The target is a BrnT family toxin from an Acidobacteriota bacterium, and the sequence here may be just one domain of it. The binding site spans strands rich in hydrophobic side chains, neighbouring helices and loops with several acidic residues, and the N-terminus.

Target sequence: MEFEWDENKNVANIKNHDGISFEKAVKAFDDDLAIPFEDLEHSDENETRYGLIEMCETSLVFVSFTFRGENCRIISARKASRKMEKIYADND

Starting nanobody (VHH): QVQLQESGGGLVQAGGSLRLSCVASGRTLSKDAVVWFRQAPGKERKFVAAILRRGILYAESVKGRFTISRDNAKNTVHLQMNSLKPEDTAVYYCHSVRPYTGESYWGKGTQVTVSS

Computed backbone of the complex, before any changes:
Amino acid sequence: MEFEWDENKNVANIKNHDGISFEKAVKAFDDDLAIPFEDLEHSDENETRYGLIEMCETSLVFVSFTFRGENCRIISARKASRKMEKIYADND
Amino acid sequence: QVQLQESGGGLVQAGGSLRLSCVASGRTLSKDAVVWFRQAPGKERKFVAAILRRGILYAESVKGRFTISRDNAKNTVHLQMNSLKPEDTAVYYCHSVRPYTGESYWGKGTQVTVSS
């Protein structure tokens, strides 16, 4: 499984989301405590979006992605909300 | 030598059920992300379901019909496939991804054929 993304969206994500790059976000797929879920608010009839709450270096990050063939396509990455932080911590 | 082996495929009539297994040797799956993909003839591989330590994802086309599960004692991941449709006909592959290293492995696939 390989990762892909739109480089323009990556540049915009760095600008808009605290310097978080998609390159950095995909390293957090290494977090064995990451929590996946379906992102129903951003899914449409043609493409299901998924989310991953994951530890990226020292910050908890929410990554939005989908599958294109056997590839994982990164759509956005941002700091986790307080609700997401609680979800991640409570699943001890 | 790490190996993944799928089993449980076969020929089944529409509406039937099959249970696929993915057994690992040379590697413990308990912390891995394990993903089922399928490939219909002439098509690219497509995501079916994933199991992580802390959650499960399904493709919309299989949600409610397929159940992914993990049996750590047997180092096995299962895909229970119910209410099968002809469009589920494919080779099913399991894929494992080790946390922290990103090391990944593919199984050889098991054929599922659903007749109308």
């Amino acid at each position: 499984m390989e990762f892909e993304w739109d480089e323009n969206k990556n540049v915009a994500n760095i600008k808009n989301h605290d310097g978080i790059s998609f390159e950095k976000a995909v390293k957090a797929f290494d977090d064995d405590l990451a929590i996946p879920f379906e992102d129903l608010e951003h899914s449409d009839e043609n493409e299901t979006r998924y989310g991953l709450i994951e530890m990226c270096e020292t910050s908890l990050v929410f990554v939005s992605f989908t599958f294109r063939g056997e590839n994982c396509r990164i759509i956005s990455a941002r700091k986790a909300s307080r609700k997401m932080e609680k979800i991640y911590a409570d699943n001890d | 030598q790490v190996q993944l082996q799928e089993s449980g495929g076969g020929l089944v009539q529409a509406g039937g059920s099959l249970r696929l297994s993915c057994v690992a040797s040379g590697r413990t799956l308990s912390k891995d992300a394990v993903v089922w993909f399928r490939q219909a003839p002439g098509k690219e591989r497509k995501f079916v379901a994933a199991i992580l330590r802390r959650g499960i994802l399904y493709a919309e086309s299989v949600k409610g019909r397929f159940t992914i599960s993990r049996d750590n004692a047997k180092n096995t991941v299962h895909l229970q496939m119910n209410s099968l449709k002809p469009e589920d006909t494919a080779v099913y592959y399991c894929h494992s991804v080790r946390p922290y290293t990103g090391e990944s492995y593919w199984g050889k696939g098991t054929q599922v054929t659903v007749s109308s």

Residues are numbered sequentially along each chain, not by an antibody scheme. The structures are computed, and every effect on binding is a prediction drawn from them rather than a measurement. Each design modifies the best one so far, which I call the working design.

The first design is K31T+R53N. The binder's K31, in CDR1, only grazes target D32, while R53, in CDR2, lies against that aspartate and forms a salt bridge with it. The pair is expected to hurt badly. No reliable bound arrangement emerges, so there are no new contacts to read. Removing two positive charges beside an acidic residue is a plausible cause, but neither edit can be blamed alone.

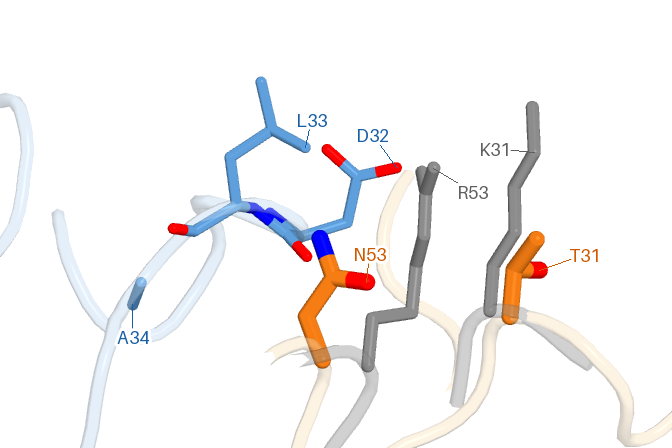
K31T+R53N overlaid on the earlier pose near target D32, L33 and A34, with old side chains gray, new ones orange and target residues blue. Throughout, dashed lines are the polar contacts of just the one model drawn; only those that persist from model to model count as bonds in the text.

In L57Y+H95Y, the CDR2 leucine being replaced nestles among target P36, F37, Y50 and F65, and the CDR3 histidine hydrogen-bonds to the backbone of target M1. This is a much poorer predicted binder, with no dependable placement on the target. Tyrosine may be too large for the leucine's space, may disrupt the histidine's bond, or both.

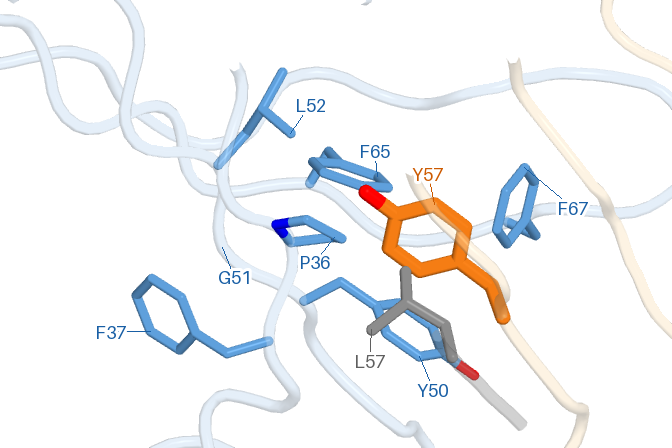
L57Y among target residues including P36, F37, Y50 and F65.

Next comes R54S+G102R. In CDR2, R54 hydrogen-bonds to the backbones of target L33 and Y88 and rests against L33, I35 and N91. In CDR3, G102 just brushes target D30. These edits are expected to hurt. S54 bonds to the backbone of target A34, and R102 meets target F3 and forms a salt bridge with D30. In the framework, however, R45 loses its packing and salt bridge with target E70, and F47 leaves target Y50. The new contacts probably cannot repay those losses and the long reach of R54.

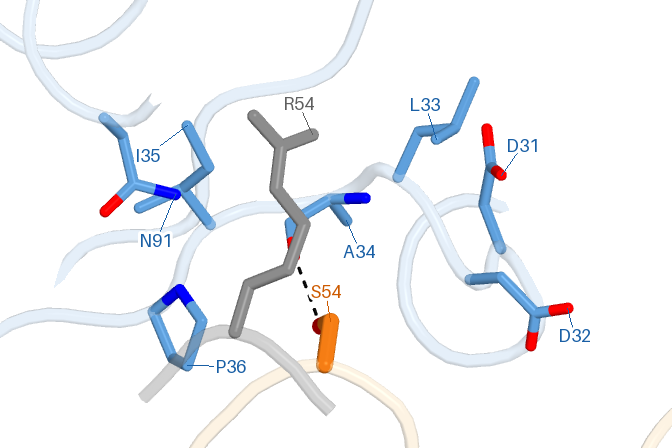
R54S beside the target stretch from D31 to P36, and N91.

G102L replaces the same glycine, at the fringe of target D30, with a hydrophobic side chain. Predicted binding is about unchanged, and the edit is not kept. The leucine does reach target F29, but an added contact evidently need not bring a net gain.

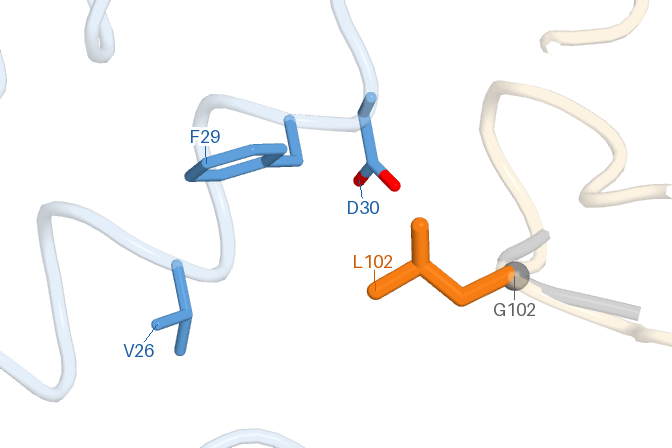
G102L with target V26, F29 and D30.

L52F changes a CDR2 leucine that leans on target P36. It is expected to help, and it enters the working design. The phenylalanine keeps P36 and adds target F29 and the target's own L52. Elsewhere, binder K31 settles against target D32 and binder P99 against target D30. The larger ring probably covers this hydrophobic patch more fully, at least with the surrounding loops as they now are.

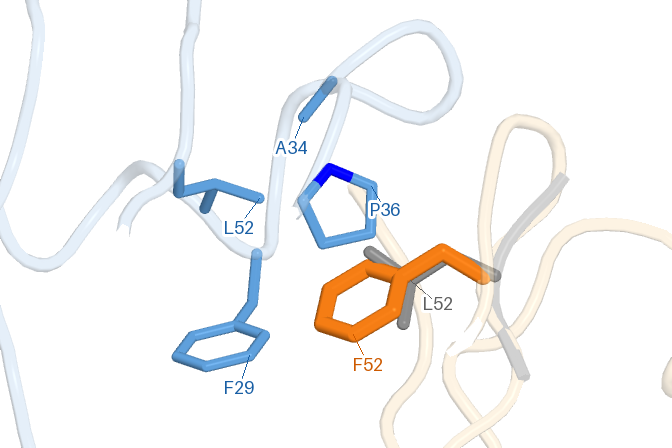
Binder L52F with target F29, A34, P36 and L52.

L29I alters a CDR1 residue with no consistent target contact. It is expected neither to help nor to hurt, so the leucine stays. Isoleucine makes no lasting contact either, as suits a conservative swap away from the interface.

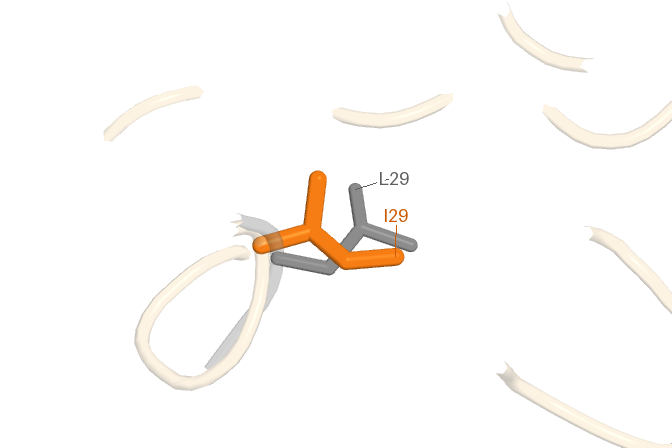
L29I, with no target residue near enough to draw.

R98L removes a CDR3 arginine that only skims target D30. The result is a far poorer predicted binder, and the complex cannot be modelled with confidence. So slight a contact does not explain the drop. The arginine may support the loop's shape or supply useful charge near an acidic surface.

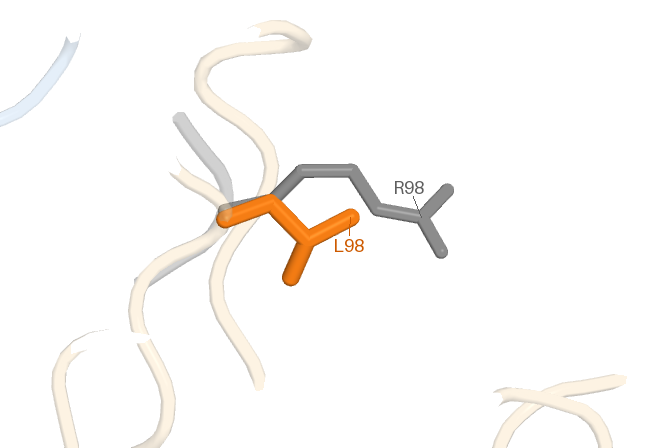
R98L overlaid on the earlier pose, with no target residue in drawing range.

G55N puts a side chain on a CDR2 glycine in glancing contact with target P36. This is expected to hurt a great deal, and it leaves the binder's position uncertain. Glycine fits tight spaces and allows backbone angles that most residues disfavor, and either property could matter here.

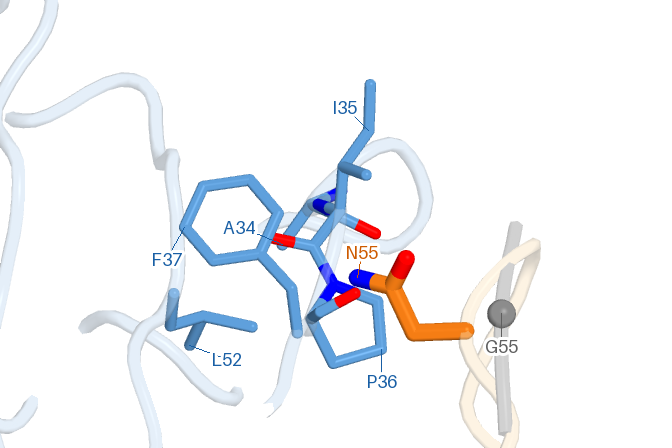
G55N overlaid on the earlier pose near target A34, I35, P36, F37 and L52.

K31R+P99A edits two loops facing the same acidic stretch: binder K31 touches target D32, and binder P99 touches both D30 and D32. A much poorer predicted binder results, without a trustworthy complex. Arginine preserves the charge, so suspicion leans toward alanine altering CDR3, but this design does not separate the two.

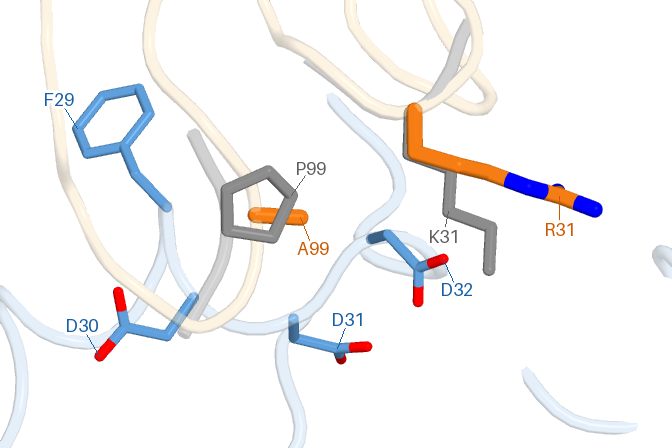
K31R+P99A overlaid on the earlier pose beside target F29 through D32.

R53G+G55R effectively moves an arginine along CDR2. In the working design, R53 contacts target D32 and L33 and pairs its charge with D32, while G55 hardly meets target P36. The move is expected to hurt severely, and no clear binding geometry remains. Net charge is unchanged, which suggests that the placement of the arginine and glycine matters.

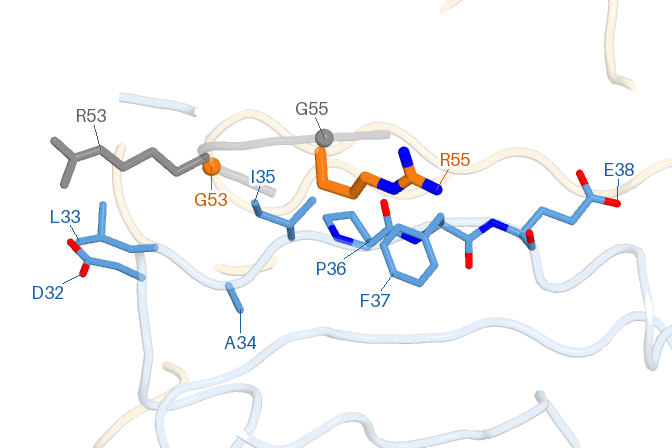
R53G+G55R overlaid on the earlier pose along target D32 through E38.

R98S puts a small polar residue in place of the CDR3 arginine that grazes target D30. It makes a far poorer predicted binder, with no reliable fit to the target. Since leucine and serine fare alike, the problem is more likely the loss of arginine than the character of its replacement.

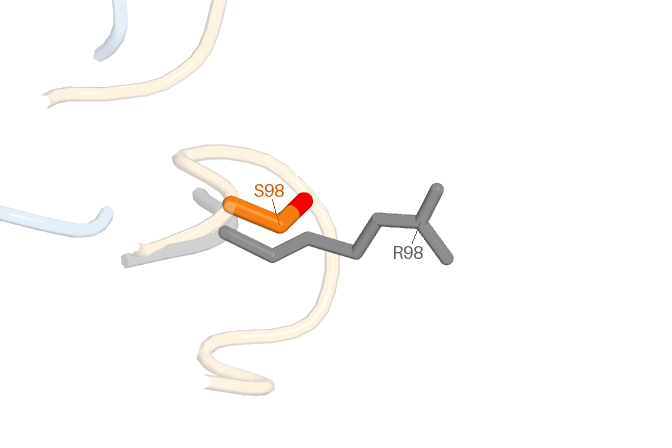
R98S overlaid on the earlier pose, with no target residue close enough to show.

F52L+P99D changes the binder's ring on target F29, P36 and L52, along with its proline against target D30 and D32. The combination is expected to hurt greatly, and its interface is unresolved. Restoring leucine only gives back the earlier gain, so the aspartate probably adds harm of its own, perhaps through repulsion from the two target aspartates.

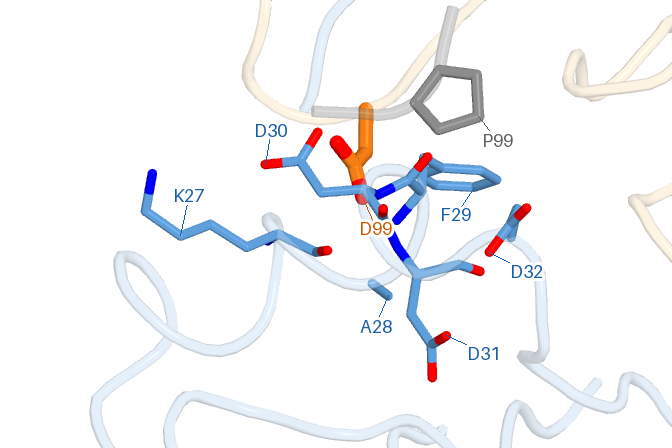
P99D overlaid on the earlier pose near target K27 through D32.

F52N+R98Y replaces that same ring with a polar amide, and the arginine at the edge of target D30 with an aromatic residue. Here too the design is a much poorer predicted binder with no convincing complex. Asparagine seems ill suited to a hydrophobic patch, though losing R98 could be enough by itself.

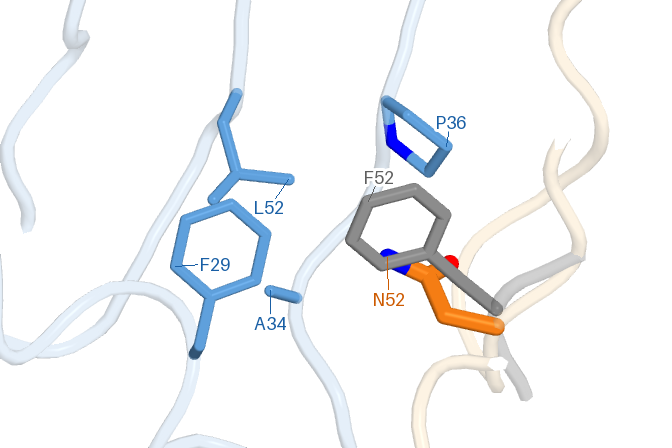
F52N overlaid on the earlier pose with target F29, A34, P36 and L52.

K31G+P99L removes the binder's lysine on target D32 and its proline on D30 and D32. Predicted binding stays about level, and the working design stands. G31 scarcely reaches D32, while L99 lies against target F3, V26 and D30 and hydrogen-bonds to D30 through its backbone. Binder F37 also gains target M1. In exchange, R53 loses its salt bridge to target D32 and its contact with L33, and binder Y100 loses its hydrogen bond to D32. The gains and losses appear to cancel.

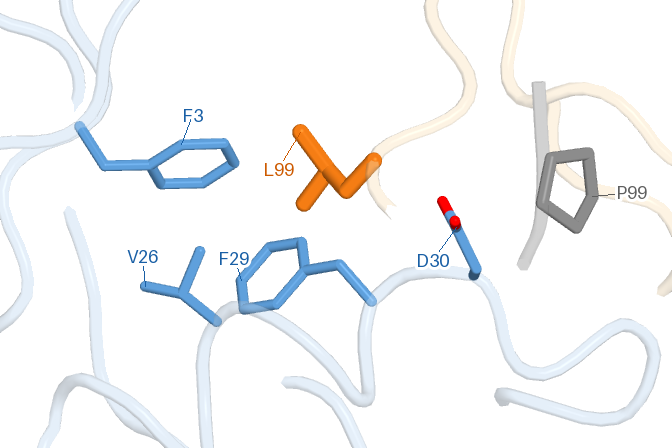
P99L with target F3, V26, F29 and D30, the old binder overlaid on the new pose.

G55E+H95N edits the CDR2 glycine beside target P36 and the CDR3 histidine that rests on target M1 and bonds to its backbone. Together they are expected to hurt sharply, and the binder cannot be placed reliably. G55N already suggests that the glycine is hard to replace, so the share due to H95N is unknown.

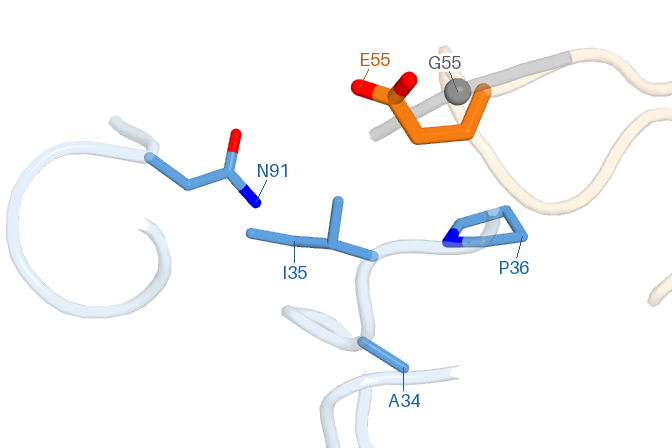
G55E near target A34, I35, P36 and N91.

S104F enlarges a CDR3 serine that lightly touches target M1. This gives a far poorer predicted binder, with no dependable contacts to inspect. A bulky ring might crowd the target's N-terminus or distort the loop.

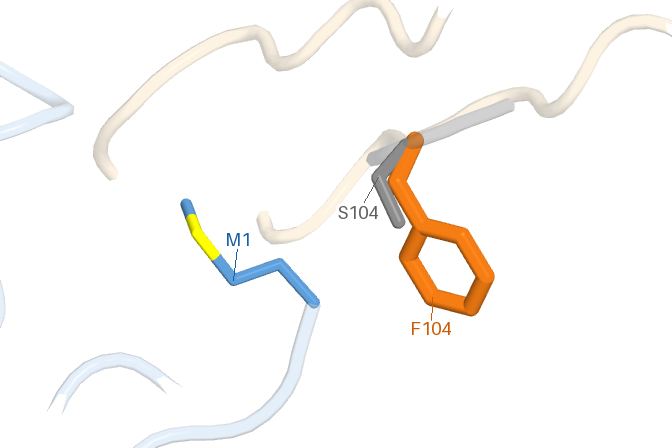
S104F overlaid on the earlier pose beside target M1.

F52L+P99G again changes the binder's ring on target F29, P36 and L52 and its proline on target D30 and D32. It is a better predicted binder, and both edits carry forward. Binder L52 keeps only P36, and G99 merely brushes target F29 and D30. The new packing comes from neighbours: V97 meets target M1, and Y100 reaches target F3 and V26, giving up its packing on D30 and its hydrogen bond to D32. Binder K31 also eases off D32.

Because position 52 is back to its original leucine, this design differs from the start only by P99G, which earns the credit for the gain over the start. Glycine's flexibility probably lets CDR3 bring its tyrosine onto a more hydrophobic surface.

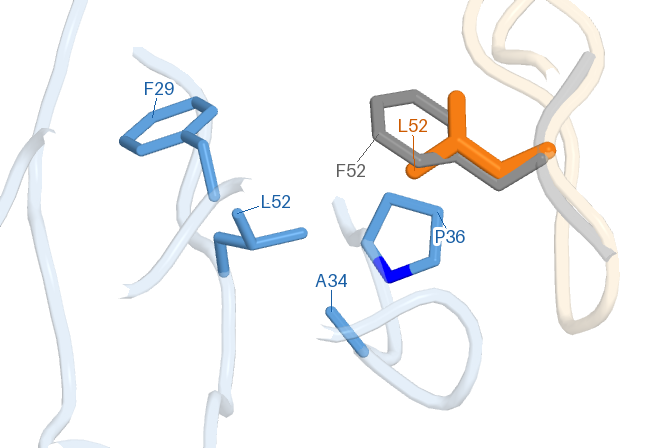
Binder F52L with target F29, A34, P36 and L52.

L52F is now tried with G99 present, replacing the leucine that sits on target P36. This time it is expected to hurt badly, and no credible complex forms in the model. The edit that was favorable with P99 is thus unfavorable with G99. The ring and the rearranged CDR3 may compete for room near target F29.

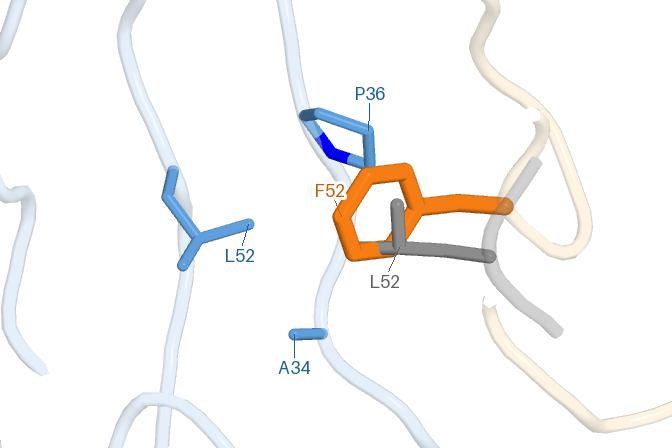
Binder L52F with target A34, P36 and L52.

K31R changes the CDR1 lysine, which now only grazes target D32. It is expected to make little difference and is not carried forward. The arginine forms a salt bridge with D32, but the cost of stripping water from both charges may offset it. This also hints that P99A was the trouble in K31R+P99A, although the background differs.

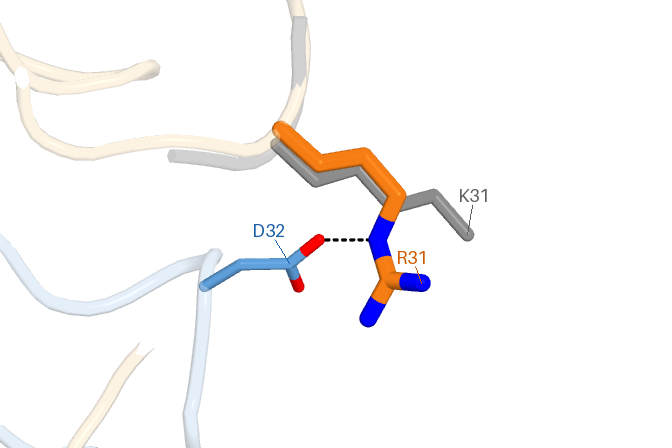
K31R beside target D32.

The best design overall comes from F52L+P99G and amounts to the starting nanobody with P99G alone. It is a far better predicted binder than the start, with a confidently modelled interface.

Final sequence: QVQLQESGGGLVQAGGSLRLSCVASGRTLSKDAVVWFRQAPGKERKFVAAILRRGILYAESVKGRFTISRDNAKNTVHLQMNSLKPEDTAVYYCHSVRGYTGESYWGKGTQVTVSS

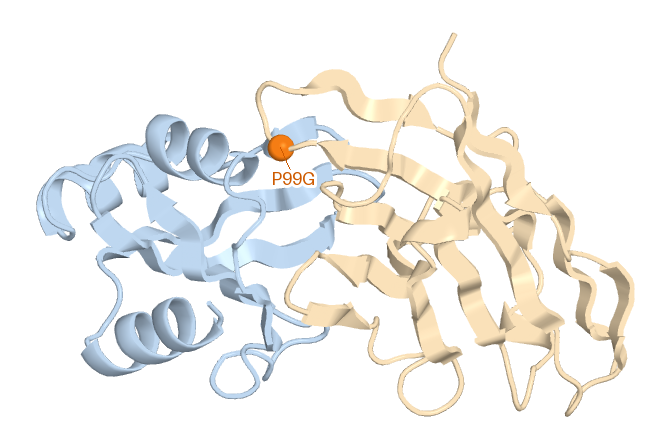
The whole final complex, with the target pale blue, the binder pale orange and the changed position, P99G, marked by orange spheres.

For this target, the predictions favor a CDR2 that combines arginines with medium-sized hydrophobic side chains. R53 pairs with target D32, and R54 bonds to the backbones of target L33 and Y88. Binder L52 and L57 cover target P36, with L57 extending to target F37 and Y50, and the backbone of Y58 bonds to that Y50. The framework contributes too: binder F47 lies on target Y50 and F67, K63 pairs with target E38, and binder F37, R45 and W106 surround target E70.

In CDR3, they favor glycine at 99 together with leucine at 52 in CDR2. In that setting, the aromatic Y100 lies on target F3, V26 and K27, the polar T101 hydrogen-bonds to target D30, and H95 and V97 hold target M1. They also favor keeping G55 and R98, however little these touch the target, while the single edits tried at binder positions 29, 31 and 102 make little predicted difference. The models argue against an acidic residue at 99, a bulky ring at 104, and phenylalanine at 52 combined with glycine at 99.